Substitutions in a minibinder directed at a Novosphingobium LprI family protein

The target is a lysozyme inhibitor LprI family protein from Novosphingobium.

Target sequence: MGPQTGNVHWGLERSECRRLSELDALLNRTYQSKMRSLSPKDRLSLRDSQRAWLAGLNESCGLGNDAKILDEATSDCFADEVRKRIAQLQQY

Starting minibinder sequence: NYFFFMIQILINQTQNDIQELKEEIKDIKQSGSSEKEVEKAKAFINDVMEELKKLMKILEKHSGSEQAKELIKIVKELFEELEKLLKKL

Backbone model:
Amino acid sequence: MGPQTGNVHWGLERSECRRLSELDALLNRTYQSKMRSLSPKDRLSLRDSQRAWLAGLNESCGLGNDAKILDEATSDCFADEVRKRIAQLQQY
Amino acid sequence: NYFFFMIQILINQTQNDIQELKEEIKDIKQSGSSEKEVEKAKAFINDVMEELKKLMKILEKHSGSEQAKELIKIVKELFEELEKLLKKL
């Protein structure tokens, strides 16, 4: 599923991999753009918030301790959470 | 089962953190560091390195996958970059 993948993850269609990759890229660009606009103090706060959000993402989408391959329901959960975070970052 | 999207997000965030830490360390050295600022930066680096150790253990369980092999290489490089930053502090 990484940025270089054109490959199918078993359990995901190619279009789902593209959708998730595009959301990941948008999340990253949004985070980086916000970081560039913040004071050094606020950057440290956002950095901590982003790692806390990532930790909560595993819990929110029902991933187990061994982190499992995405199925369609889990894929939708990730997409929804990432879209919400992008909106939050834009307002940060 | 493959679990790579979540791991890719974590890797991308760690890459962001490394870039930001490089700038933070420059600023600390130029302005004269406080012990509190240095301690906070070290604590953050150590926390991220511990998270990468946990990630590495999970990835090594799935190392038969080509995507897991590529991610293992990336995580090792990130860990080494963080060690270098820690030494600069």

All structures and binding outcomes described here are computed predictions, and none comes from a measurement.

1. With E24->Q, the predicted interaction between target and binder benefits. E24, in the binder's first helix, forms a salt bridge with target R47, and the neutral amide of glutamine replaces it with a hydrogen bond. Elsewhere, binder F3 gains contact with target I69, while binder E20 loses its hold on target Y31. A polar partner for R47 apparently need not be charged, though the contacts leave unclear why the amide does better. This variant becomes the reference, the best design so far, on which further substitutions are made.

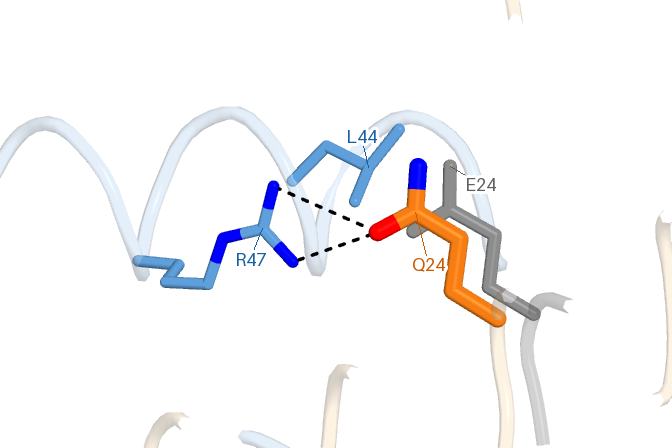
E24->Q beside target L44 and R47, with the old side chain in gray, the new one in orange and target residues in blue. Here and below, any dashes link polar atoms that lie close in one sampled model; the discussion ignores those that don't recur across predictions.

2. The predicted affinity of the F3->Q variant, set against the reference, comes out about even. In the binder's N-terminal loop, F3 rests against target A67, K68 and I69, whereas glutamine only grazes L63, D66 and K68. Binder F5 and M6 gain contacts with target V82 and L54, respectively, which may offset the loss of the ring. The reference is unchanged.

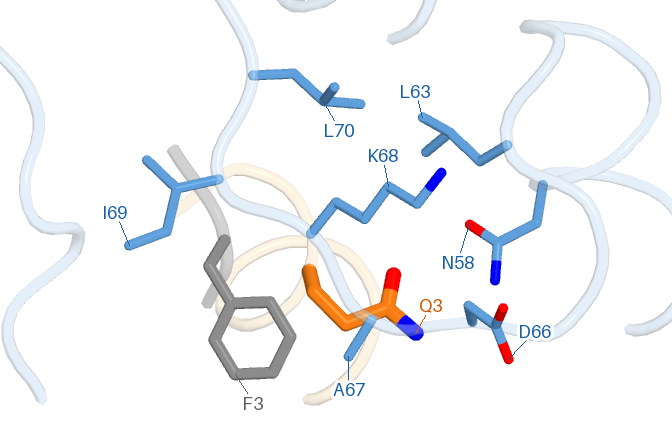
F3->Q with target N58, L63 and the stretch from D66 to L70.

3. The Q8->F + Q24->K variant is expected to bind far more weakly than the reference and is set aside. Both positions lie in the first helix. Binder Q8 touches target T5 and V8, of which phenylalanine keeps only T5, and binder F3 leaves target I69. Lysine at 24 loses the hydrogen bond to target R47, plausibly because the like charges repel, but the cost cannot be divided between the two substitutions.

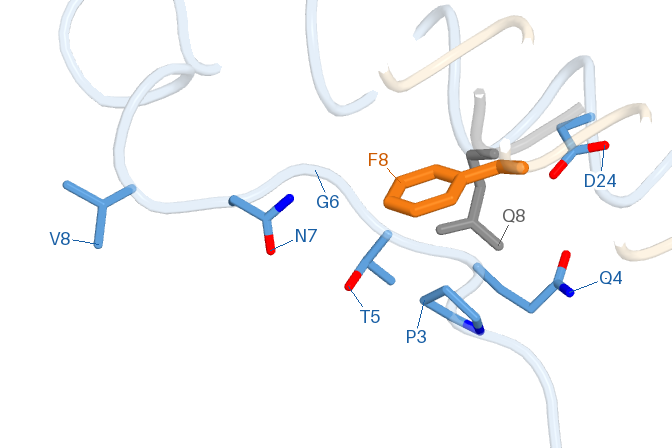
Q8->F with target residues P3 to V8 and D24.

4. For K88->Q, predicted binding moves in neither direction. Neither side chain makes lasting contact with the target from this position at the end of the third helix, so the charge there seems unimportant. Binder F3 loses contact with target I69 at no evident cost, and the reference stands.

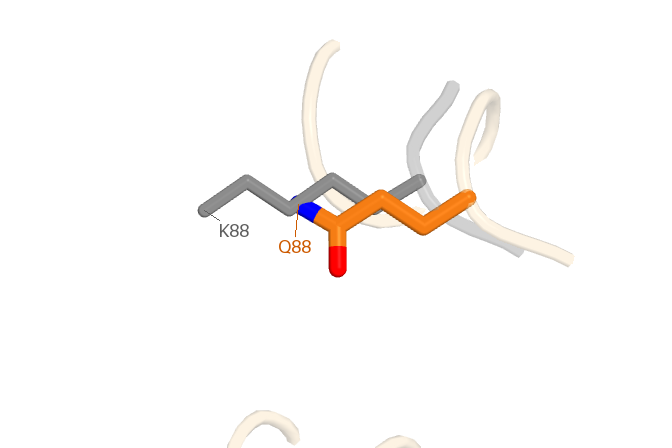
K88->Q, with no target residue near enough to be drawn.

5. L71->I, when placed in the reference, leaves modelled binding about where it was. In the third helix, isoleucine reaches target W10, where leucine has no steady partner. Binder Y2 gains a hydrogen bond to target S75 and contact with F78, binder M6 trades target N58 for L54, and binder F3 leaves target I69. The rearrangement brings no net advantage and is not kept.

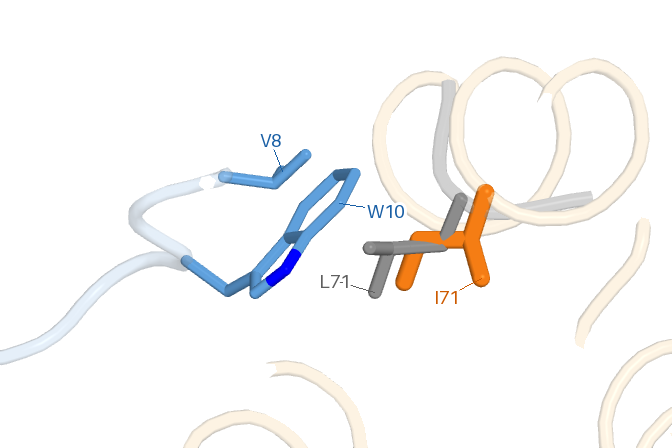
L71->I near target V8 and W10.

6. The predicted interaction between the target and the Y2->R + S65->A variant is essentially unaffected. Binder Y2 lies against target L12, E16, L20, L70, D71 and S75, while arginine merely brushes L70, and binder F3 again parts from target I69. Loop position 65 of the binder has no stable target contact in either form. That so much packing can go suggests that the N-terminal loop contributes little. Neither substitution is retained.

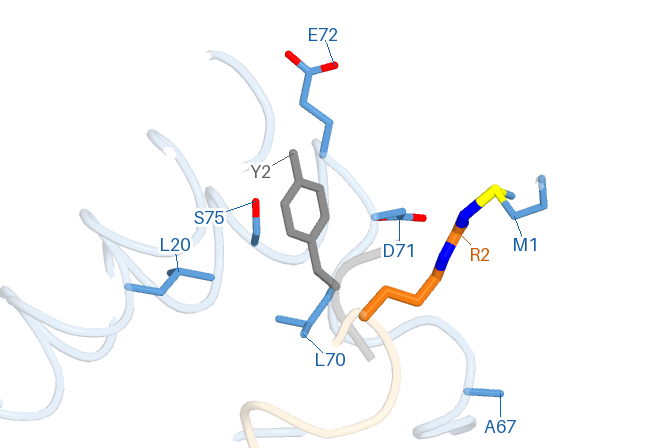
Y2->R among target residues including L20, L70, D71 and S75.

7. The computed affinity of the E70->D variant comes out level with the reference, which stays in place. The substitution shortens an acidic side chain in the third helix, and neither form engages the target steadily. Binder M6 gains target L54 and binder F3 loses target I69, with no apparent consequence.

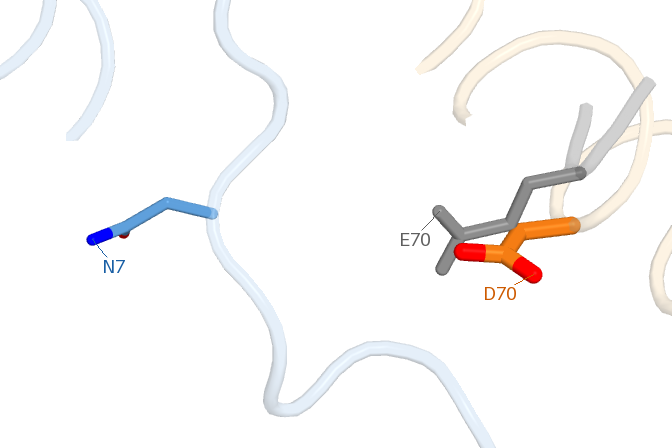
E70->D near target N7.

8. The T14->A + Q67->E variant is predicted to bind much more weakly than the reference. Alanine removes a light contact between the first helix and target R51. In the third helix, Q67 lies against target W10 and hydrogen-bonds to its backbone, whereas glutamate touches V8 instead. Binder F3, I9 and Q13 also lose target I69, L54 and Q50, respectively. Glutamate lacks the amide's hydrogen-bond donor, which may matter, but either substitution could be responsible and both are dropped.

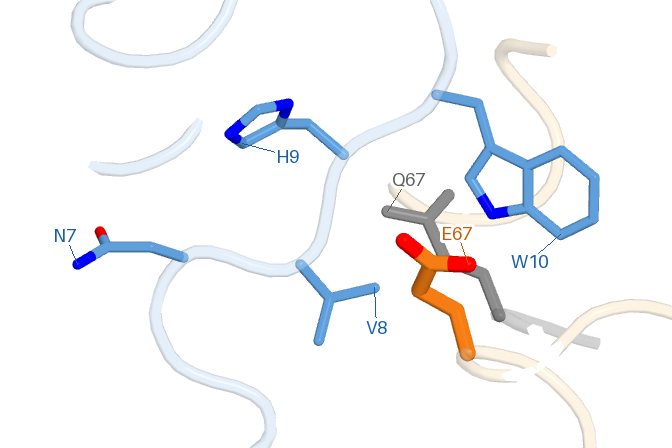
Q67->E beside target N7, V8, H9 and W10.

9. For N1->L + Y2->K, predicted binding shows no clear movement. Leucine settles against target W10, L12, C17 and L20, where asparagine makes only glancing contacts. Lysine at 2 keeps just target L70 from the broad patch covered by tyrosine. Gain and loss may cancel, or this end of the binder may matter little. The reference remains.

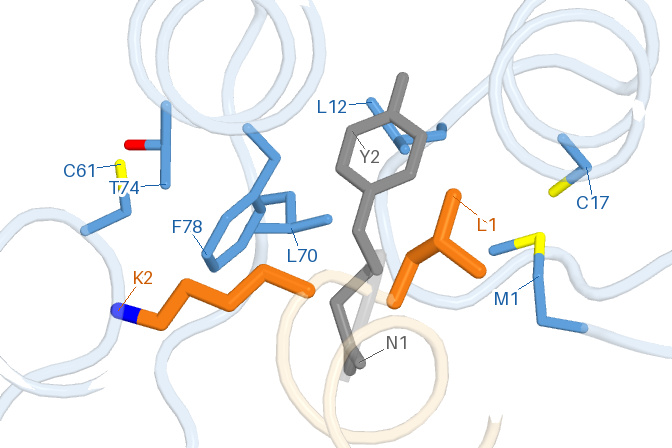
N1->L + Y2->K, with the old binder laid onto the new pose, near target L12, C17, L70 and F78.

10. D17->E + I58->V, when placed in the reference, shifts predicted binding sharply for the worse and is discarded. Glutamate at 17, in the first helix, preserves the contact with target R47 and the salt bridge with R51. In the second helix, I58 sits against target A67, while the smaller valine only skims D66. Binder Q13 loses both its hydrogen bond and its packing with target Y31. That loss may underlie the decline, though this variant cannot assign it to either substitution.

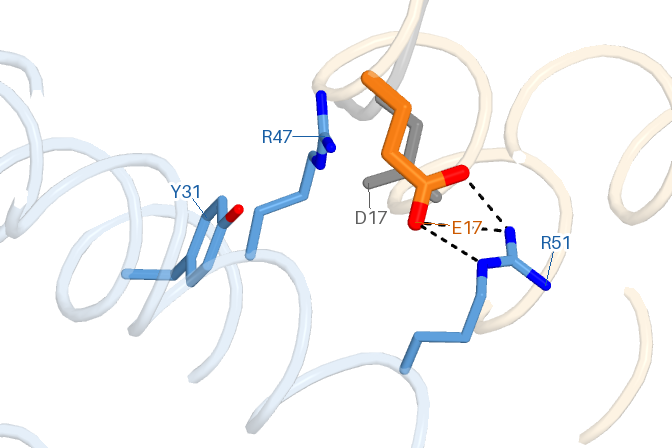
D17->E with target Y31, R47 and R51.

11. The modelled interaction between the target and the F3->I variant is largely unaffected. Isoleucine keeps target A67 and exchanges K68 and I69 for L70. Since aromatic, aliphatic and polar side chains fare alike at binder position 3, this target loop appears undemanding. The reference keeps F3.

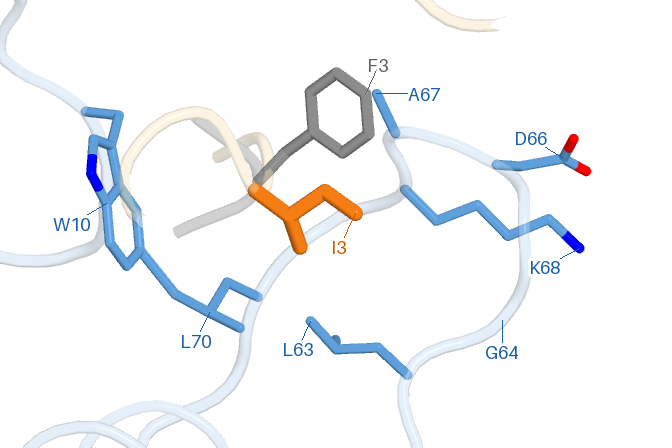
F3->I among target residues including D66, A67, K68 and L70.

12. The predicted affinity of the F3->Q + I9->M variant comes out ahead of the reference. Binder Q3 gives up target K68 and I69 but stays against A67 and hydrogen-bonds to its backbone. In the first helix, I9 contacts only target L54, whereas the longer, flexible methionine spreads across the hydrophobic patch of W53, L54 and L57. Because F3->Q alone is neutral in the same background, the gain probably comes from methionine, alone or in concert with Q3. Both substitutions pass into the new reference.

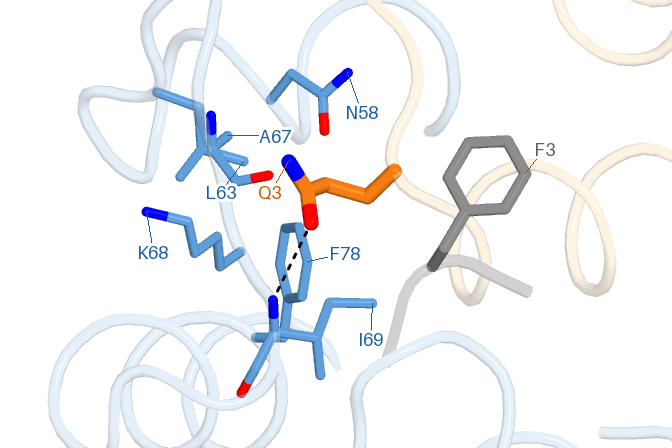
F3->Q, with the old binder laid onto the new pose, near target A67, K68, I69 and F78.

13. The Q24->L variant is expected to show far weaker binding than the reference. Leucine cannot hydrogen-bond to target R47 and finds no other steady partner, and the salt bridge between binder E51 and target R51 also disappears. Together with the glutamate and lysine variants, this suggests that position 24 needs a hydrogen-bond acceptor facing the arginine. Q24 is retained.

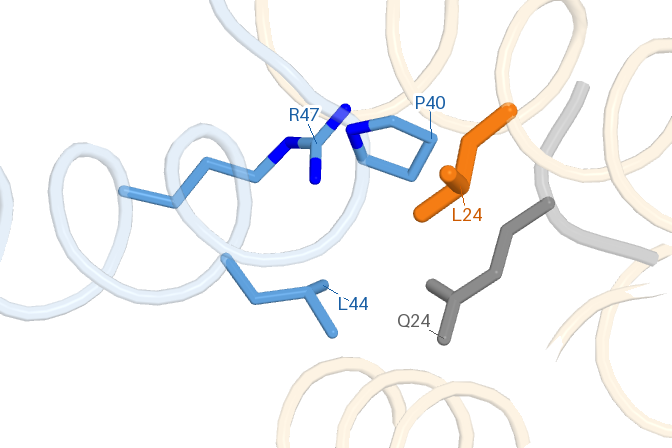
Q24->L near target P40, L44 and R47.

14. For E20->W, the direction of predicted binding is upward. From the first helix, E20 touches only target M35. Tryptophan covers M35, R36 and R43 and hydrogen-bonds to target Q32, which also gains packing from binder N16 and a hydrogen bond from binder Q19. The indole probably suits this site because its broad face can lie against methionine and arginine side chains while its NH serves as a donor. This variant becomes the reference.

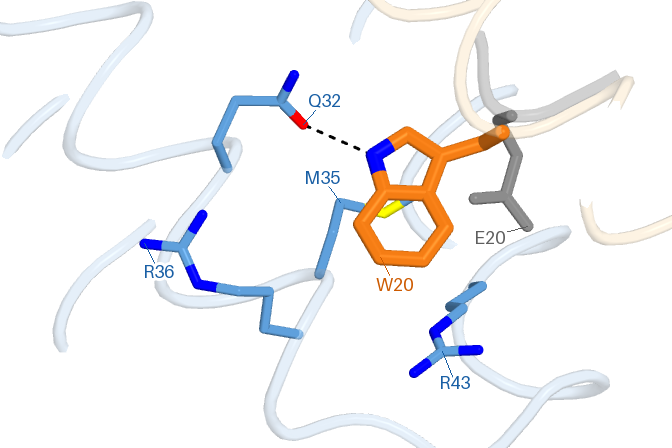
E20->W with target Q32, M35, R36 and R43.

15. Y2->I + E51->Q, when placed in the reference, leaves predicted binding much as it was. Isoleucine, like tyrosine, only brushes target A67 and K68, adding a light touch on L70, and binder M6 gains target N58. In the second helix, Q51 replaces the salt bridge to target R51 with a hydrogen bond, so a neutral polar partner may suffice here too. The pair is not carried forward.

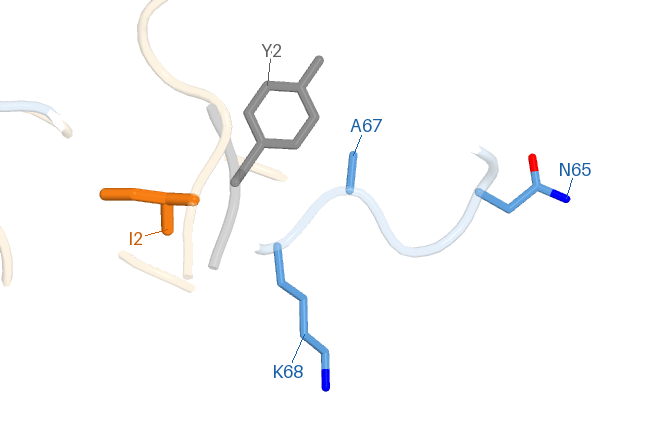
Y2->I near target N65, A67 and K68.

16. The computed interaction between the target and the E70->V variant is practically unaffected. Binder E70 grazes target P3, and valine makes no lasting contact. As with aspartate, the result suggests a peripheral position, and the reference is unchanged.

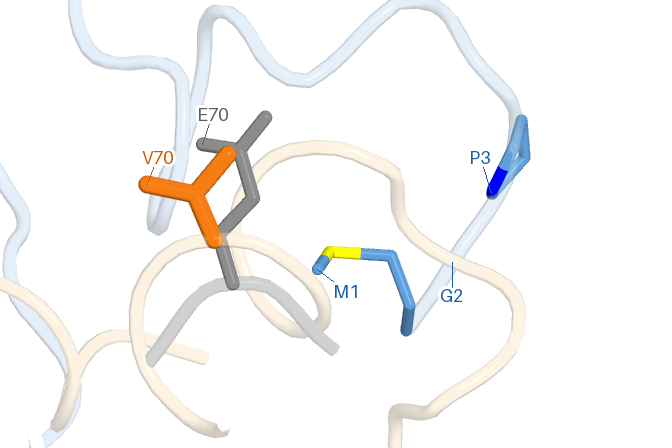
E70->V near target M1, G2 and P3.

17. The predicted affinity of the D17->E + A68->V variant comes out even with the reference, and neither substitution is adopted. Glutamate again preserves the contacts with target R47 and R51, while position 68, in the third helix, stays off the interface. Binder F4 and M6 gain target V8 and N58, respectively. The tolerance of E17 here points to I58->V, or that pairing, as the difficulty in variant 10, although the background has since changed.

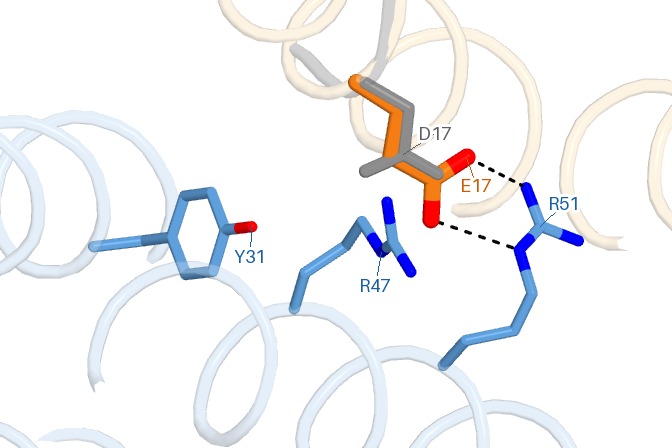
D17->E beside target Y31, R47 and R51.

18. The N1->Y variant is expected to bind on par with the reference. The binder's first residue moves from target K68 to W10, where it packs and forms a hydrogen bond between backbones, and binder Q3 gains a hydrogen bond to the backbone of target N65. New contacts at a presumably mobile terminus seem to add little, and N1 stays.

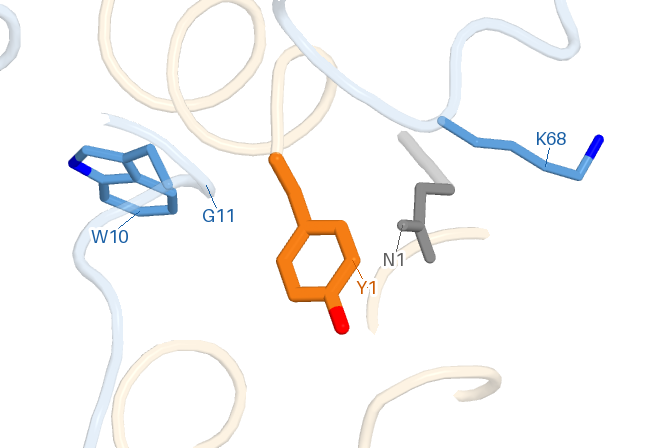
N1->Y, with the old binder laid onto the new pose, near target W10, G11 and K68.

19. For F5->L, predicted binding holds roughly steady. Early in the first helix, F5 lies against target L20 and D24, and leucine keeps only L20. A smaller hydrophobic side chain appears adequate, but it offers no advantage and is not kept.

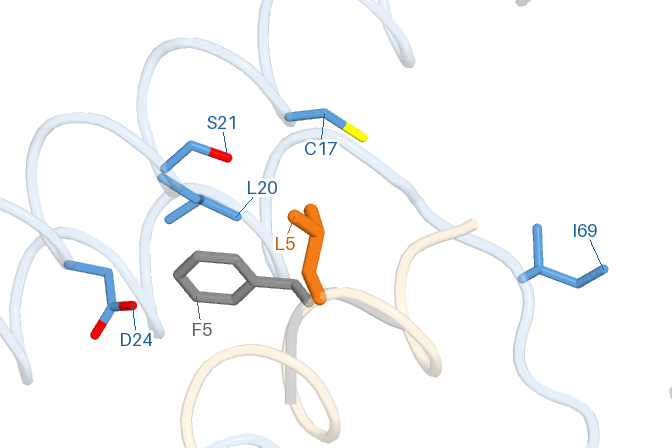
F5->L among target residues including L20, S21 and D24.

The best design overall carries F3->Q + I9->M + E20->W + E24->Q. It is predicted to bind far better than the starting design, and its interface is modelled with confidence.

Final sequence: NYQFFMIQMLINQTQNDIQWLKEQIKDIKQSGSSEKEVEKAKAFINDVMEELKKLMKILEKHSGSEQAKELIKIVKELFEELEKLLKKL

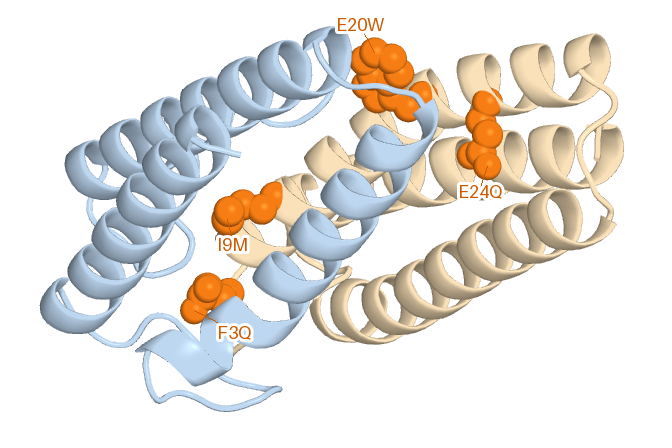
The final complex, with the target in pale blue, the binder in pale orange and the side chains that differ from the start as orange spheres.

The predictions favor a binder whose first helix carries most of the interface. Its early turns call for hydrophobic side chains: F5 against target L20, M6 against L57 and F78, L10 against L54, and methionine in preference to isoleucine at 9, spanning target W53, L54 and L57. Its middle is polar, with binder N12, Q13 and N16 hydrogen-bonding to target D24, Y31 and the N28 and Q32 pair, respectively. At position 20, tryptophan is favored over glutamate for covering target M35, R36 and R43.

Target R47 and R51 appear to want hydrogen-bonding or acidic partners, supplied by binder T14, D17 and E51, with packing from binder F44 and V48. Glutamine is the best residue tried at binder position 24, although its bond to R47 is not evident in the final model. The predictions argue against leucine there and, less certainly, lysine. They also counsel caution with changes that detach binder Q13 from target Y31, and with the paired substitutions at 14 and 67 or at 17 and 58, whose individual costs remain unresolved. The binder's first three residues and positions 65, 68, 70, 71 and 88 tolerate the substitutions tried, but extra contacts there bring no predicted gain by themselves.